User: The target is an SH3 domain-containing protein.

Target sequence: MPLAPKAANADLSDKQAAEERCVSFLPGTGSTGGFLTGRDLGSRINVRAGAGTHHLVRHQGRIGDEIDQLLDWGVAPDGSCWFKVRLTRSGIVGWVRSDFVELIPGPLDNL

Starting antibody Fv, with VH and VL each numbered sequentially: VH: QVQLVQSGAEVKKPGASVKVSCKASGYNIALPTLHWVRQAPGQGLEWMGYIFPLLGKTKYNEKFRGKATMTSDTSASTAYMELSSLRSDDTAVYYCARPGENPLSFVYWGQGTTVTVSS VL: DIVMTQSPSTLSASVGDRVTITCKASQDIGKKLAWYQQKPGKAPKLLISDASKLQSGVPSRFSGSGSGTEFTLTISSLQPDDFATYFCQQYYNIPLTFGQGTKLEIK

Modelled complex:
Amino acid sequence: MPLAPKAANADLSDKQAAEERCVSFLPGTGSTGGFLTGRDLGSRINVRAGAGTHHLVRHQGRIGDEIDQLLDWGVAPDGSCWFKVRLTRSGIVGWVRSDFVELIPGPLDNL
Amino acid sequence: QVQLVQSGAEVKKPGASVKVSCKASGYNIALPTLHWVRQAPGQGLEWMGYIFPLLGKTKYNEKFRGKATMTSDTSASTAYMELSSLRSDDTAVYYCARPGENPLSFVYWGQGTTVTVSS
Amino acid sequence: DIVMTQSPSTLSASVGDRVTITCKASQDIGKKLAWYQQKPGKAPKLLISDASKLQSGVPSRFSGSGSGTEFTLTISSLQPDDFATYFCQQYYNIPLTFGQGTKLEIK
């Protein structure tokens, strides 16, 4: 039996599908704010050095912390979607899993 | 199961105000944004703005700035939208709506509140 | 503001027909487009997000396509339950804006 290129194609298809899903969560503009969110008001939200739970926690945010910039996005090894954000009040930059962020597209700066 | 239940229909005279409520269940209303959308009779949908209930922060479509005031009471799991200085062209169905996983595409809708403004 | 223009405004069709509704944006919105179905006296129901991503529980006869400025909603074989008004909505930028609607009527 020849070596199956299907495994390589499946891996590429799975990564491409995860990236397409992640992109679908992004707003349409580069001027983007938002809020940290979660399931429980008492939750702390890990803000990490990179996309994925294997990266060092730089900071623990609280639900309701405002985001004034979306800086980057990426897919972790497990296929989860992560956003690199800047927190408004602290200025801290780090990666947060997408289900803990609600992004709001600009141009809110035209107020 | 996420559910949004709105207050009942209102009939008002020009110059009055009205406050529509939207009670959330199946999730913590404080956590995501909650949006208001209106639909005048026989017409399309207009986005009015959102509130982030945890902080009481709002963004309005400029068309409705000064007309609409969005507030919330997270302990009652309820958002409110008040319309002031009502005119006949404020007659519409008003919906509360919430996005799902994708930002700003609305998966969950209240049943709508009809506001009729007539002399 | 991004203006969303639907065509046609009204469409008459029979059960079993393939129907196509078009939505045009006044600027490039990428794929940040949703389609809604609304029946009289009811709230809108989300059918499609991200131009082509079918929502859970929506029948597979519904499909969406397009990117940039032109988008289509297609119903491959019209069913009695599909007679309704359809709206597109952009979520590329605030203010969020909707098309004026397309009323799909039984012929």

Model: All structures and binding outcomes here are computed predictions rather than measurements.

User: What does VH N102H do?

Model: This CDR-H3 asparagine only grazes target S24 and F25. The edit is predicted to strengthen binding, so the mutant becomes the reference. Histidine rests against both residues and hydrogen-bonds to S24, probably because its ring offers more surface while remaining polar.

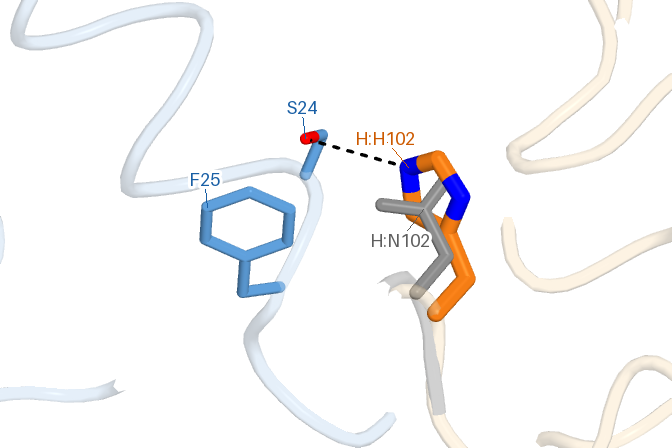
VH N102H beside target S24 and F25, with the old side chain gray, the new one orange and target residues blue. These views use one predicted model apiece and draw its polar contacts as dashes; the text counts only contacts that most of the models share.

User: And VL I94L, in CDR-L3?

Model: The isoleucine brushes target P105 and P107. The swap is predicted to be neutral and is not kept. Leucine lightly touches target I104 and P105, apparently trading one marginal contact for another, while VH K59 loses a salt bridge to target D109.

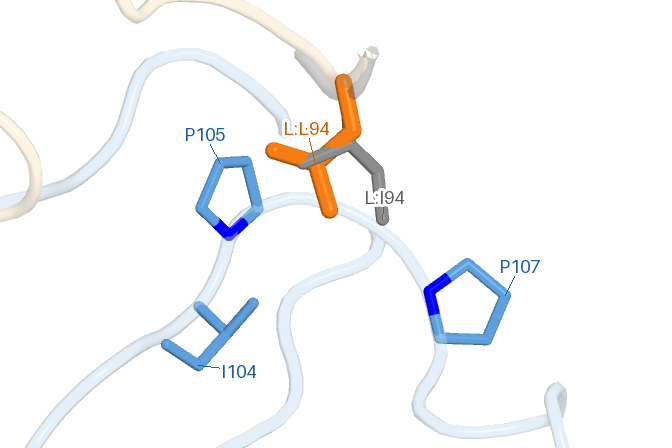
VL I94L with target I104, P105 and P107.

User: What about VH Y50W, in CDR-H2?

Model: The tyrosine lies against target I104. This mutant is a better predicted binder and becomes the reference. Tryptophan reaches both target F35 and I104, and covering more of that hydrophobic patch seems to outweigh losing the salt bridge between VH K59 and target D109.

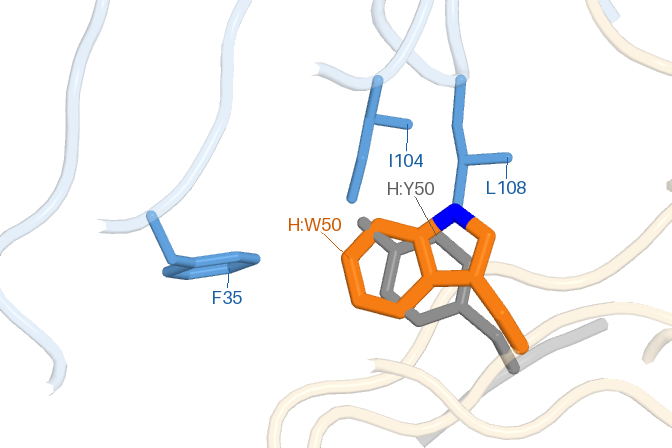
VH Y50W with target F35, I104 and L108.

User: How does VL N93T fare?

Model: This CDR-L3 asparagine skims target loop residues P105 and G106. The edit is predicted to be harmless, with no gain, so the reference stands. Threonine only grazes G106, suggesting that neither side chain contributes much.

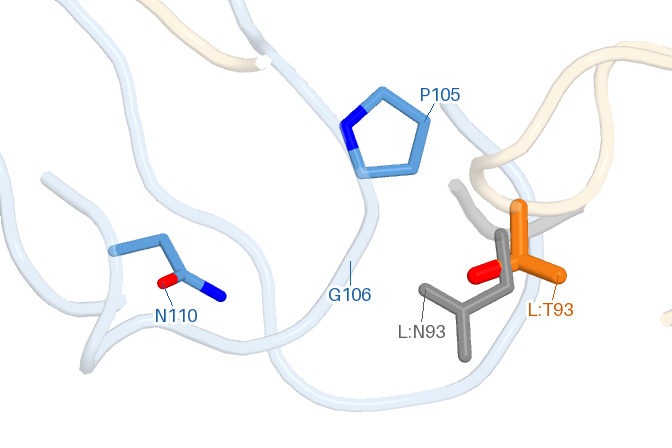
VL N93T with target P105, G106 and N110.

User: What happens with VH P103I?

Model: The CDR-H3 proline sits against F25 in a target helix. Predicted binding is about the same, and proline stays. Isoleucine finds no stable contact, VH E101 leaves target F25, and VH H102 loses its hydrogen bond and packing with target S24. The contacts do not explain why this costs so little.

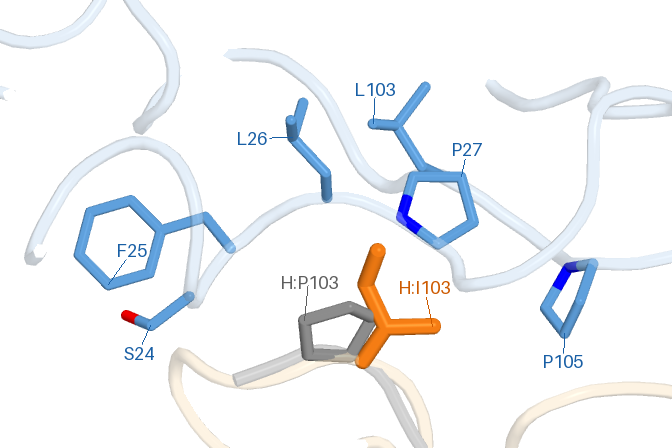
VH P103I with target S24 through P27, L103 and P105.

User: And VH F52L?

Model: This CDR-H2 phenylalanine meets target F35 and G64. The edit is predicted to be neutral and is set aside. Leucine keeps only F35, but VH W50 gains contact with target L108 and VH K59 hydrogen-bonds to the backbone of target P107, which may compensate.

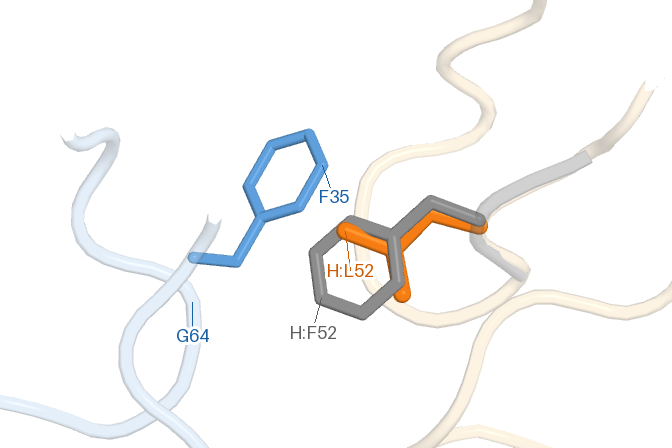
VH F52L with target F35 and G64.

User: What does VL I94L do with VH W50 present?

Model: In this reference, the isoleucine rests on target L111. Predicted binding hardly moves, so the reference holds. Leucine brushes target I104 and P105, VH W50 gains target L108, and VL K32 loses its packing on target G28, apparently an even exchange.

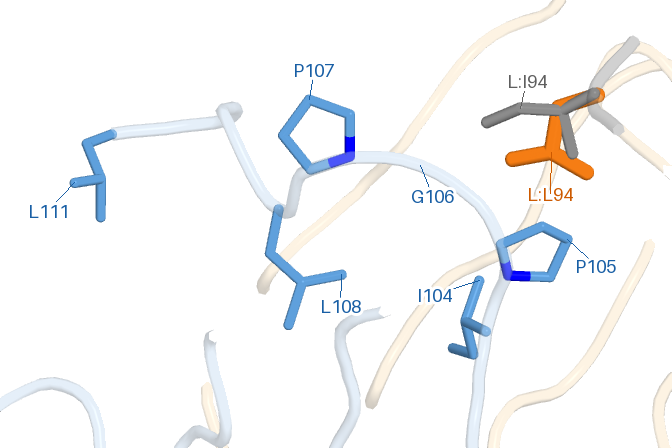
VL I94L with target I104 through L108, and L111.

User: How about VH K59L?

Model: This CDR-H2 lysine has no persistent target contact in the reference. The edit is predicted to be strongly deleterious and is dropped. Leucine reaches target L111, but VH L31 loses its backbone hydrogen bond to target T37. That may reflect a shifted binding pose, though the contacts only partly explain so large a penalty.

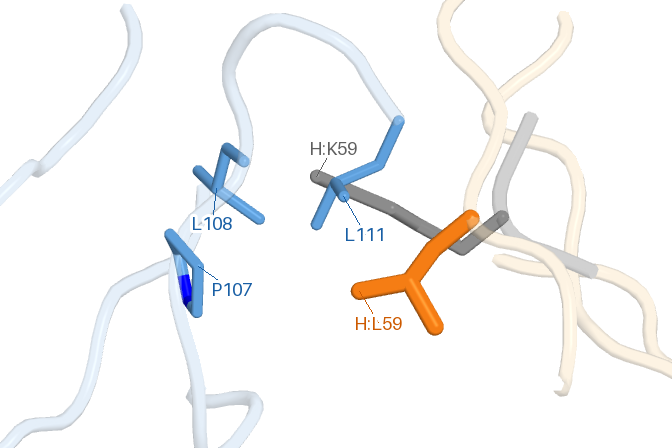
VH K59L with target P107, L108 and L111.

User: What comes of VL I94Y?

Model: The isoleucine contacts target L111. The mutant is a far poorer predicted binder and is not kept. Tyrosine cannot be placed reliably, so its contacts are unknown; its ring may be too bulky here.

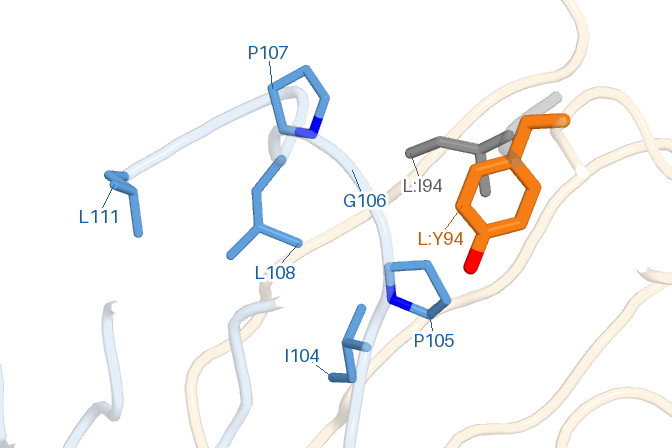
VL I94Y with target I104 through L108, and L111.

User: And VH E101L, in CDR-H3?

Model: The glutamate leans on target F25. Replacing it is predicted to be neutral, leaving the reference unchanged. Leucine makes the same contact, which suggests that the charge matters little.

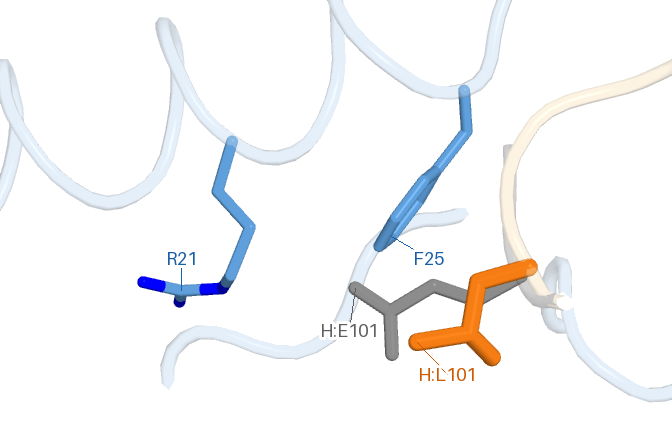
VH E101L with target R21 and F25.

User: What about VL I94F?

Model: The starting point is again isoleucine against target L111. Phenylalanine is predicted to weaken binding sharply, so isoleucine stays. The ring lies on target I104 and P105, and VH W50 picks up L111. These contacts do not explain the loss, but alongside the tyrosine and leucine results, it suggests that the site accommodates aliphatic side chains better than rigid aromatic rings.

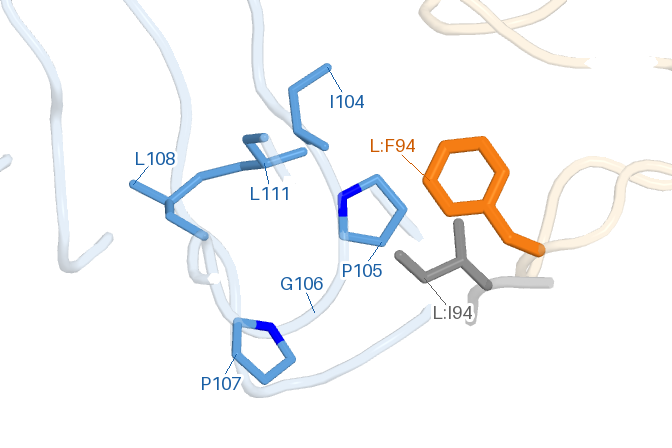
VL I94F with target I104 through L108, and L111.

User: How does VH P32K fare?

Model: This CDR-H1 proline makes only glancing contact with target T37 and E102. The edit is predicted to be beneficial and joins the reference. Lysine lies against E102 on a target strand, where its reach and positive charge probably suit the acidic side chain.

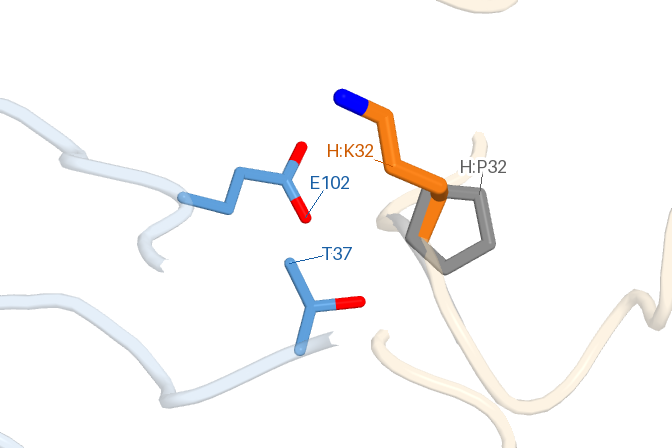
VH P32K with target T37 and E102.

User: And VL N93T on this reference?

Model: The asparagine still skims target P105 and G106. Once more the edit is predicted to be neutral and is left out. Threonine lightly touches target T29 and G106, consistent with a peripheral position.

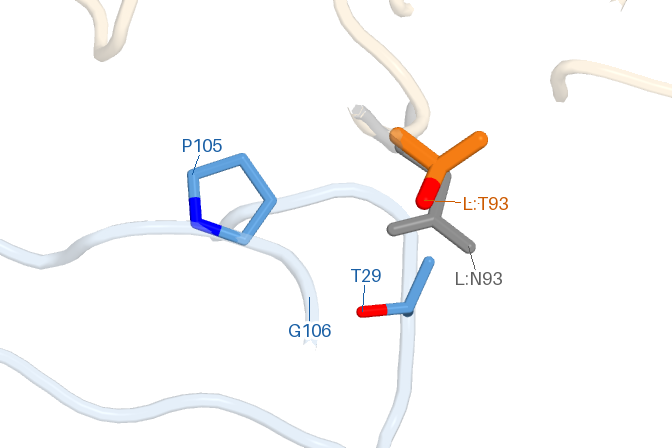
VL N93T with target T29, P105 and G106.

User: What does VH P103M + VL I94L do?

Model: The proline rests on target F25, and the isoleucine grazes target P105. Together the edits are predicted to be helpful, and both enter the reference. Methionine covers target S24 and F25, leucine brushes target I104 and P105, and VL K32 loses its hydrogen bond to the backbone of target V23. Flexible methionine may fit the helix better than proline or branched isoleucine, but it is not tested alone, so the gain belongs to the pair.

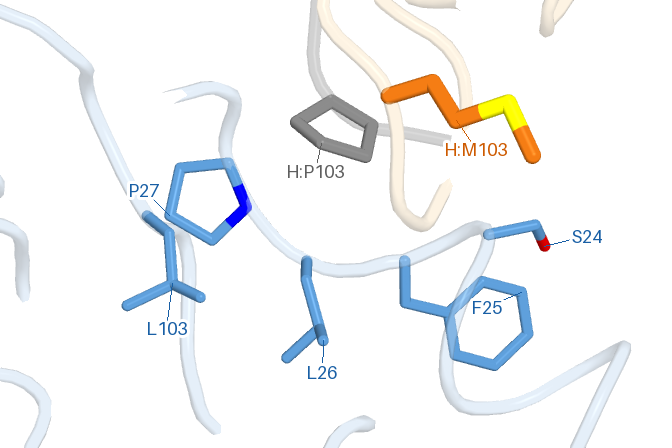
VH P103M with target S24 through P27, and L103.

User: What happens with VH T33Q?

Model: This CDR-H1 threonine sits against target E102 and hydrogen-bonds to it through both backbone and side chain. The edit is predicted to be very harmful, so threonine stays. Glutamine still hydrogen-bonds to E102 but loses the backbone bond and packing. Also lost are the contacts of VH W50 with target F35 and VH F52 with target G64, and the salt bridge from VH K57 to target E66. The longer side chain probably displaces this part of VH, and new salt bridges from VH K59 and R65 to target D109 do not make up for it.

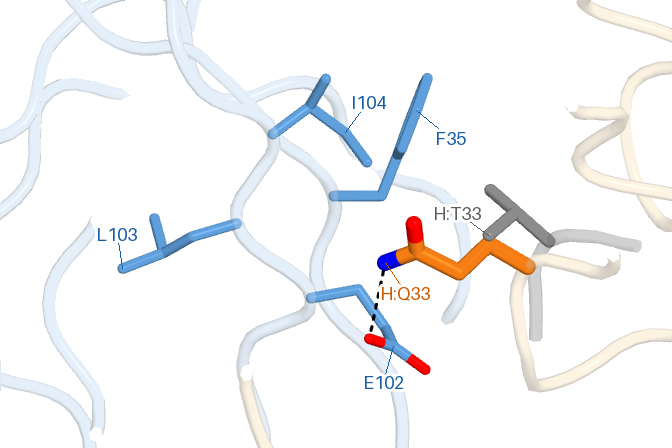
VH T33Q with target F35, E102, L103 and I104.

User: And VH K32H + T33P?

Model: In the reference, both residues lie against target E102, the lysine forming a salt bridge and the threonine its hydrogen bonds. This mutant is a much poorer predicted binder and is dropped. Histidine only grazes target T37 and E102, while proline touches E102 without hydrogen bonding. VL K53 also leaves target S24, and VH K59 meets target D109. Proline lacks both a backbone NH and a hydroxyl, and histidine is mostly uncharged, so either edit could be responsible.

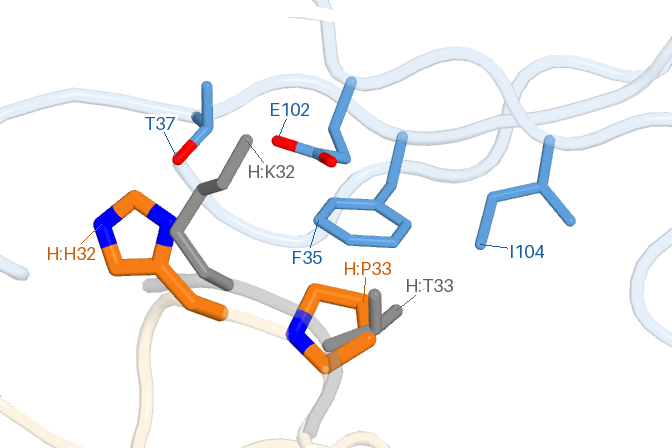
VH K32H + T33P with target F35, T37, E102 and I104.

User: Which design ranks highest, and what does this target want from a binder?

Model: The best carries VH P32K + Y50W + N102H + P103M and VL I94L, and is a far better predicted binder than the start.

Its sequence: VH: QVQLVQSGAEVKKPGASVKVSCKASGYNIALKTLHWVRQAPGQGLEWMGWIFPLLGKTKYNEKFRGKATMTSDTSASTAYMELSSLRSDDTAVYYCARPGEHMLSFVYWGQGTTVTVSS VL: DIVMTQSPSTLSASVGDRVTITCKASQDIGKKLAWYQQKPGKAPKLLISDASKLQSGVPSRFSGSGSGTEFTLTISSLQPDDFATYFCQQYYNLPLTFGQGTKLEIK

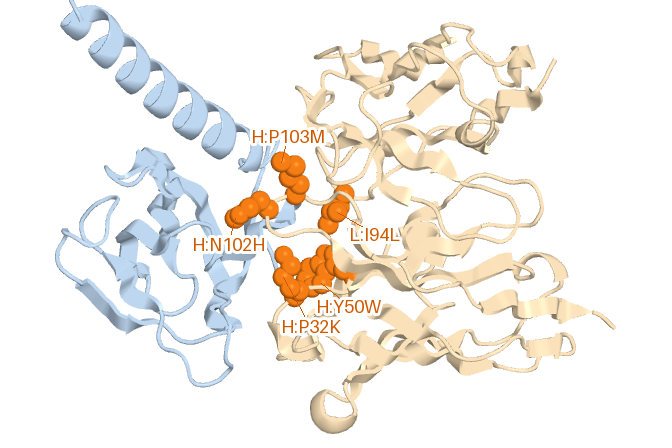
The whole final complex, with the target pale blue, the binder pale orange and side chains that differ from the start as orange spheres.

The predictions favor a polar grip on target E102, with a positive lysine at VH 32 and a small, hydrogen-bonding threonine at VH 33, beside the backbone bond from VH L31 to target T37. They also favor broad hydrophobic cover of target F35 and I104 by VH W50, with VH F52 and L55 adding to F35 and VH K57 pairing with target E66.

Around target S24 and F25, the preferred residues are histidine at VH 102 and, together with VL L94, methionine at VH 103, while VL K32 hydrogen-bonds to the nearby target backbone. Leucine at VH 52 or 101 and threonine at VL 93 are tolerated without gain. The predictions argue against aromatic rings at VL 94, leucine at VH 59, glutamine at VH 33 and the VH K32H + T33P pair.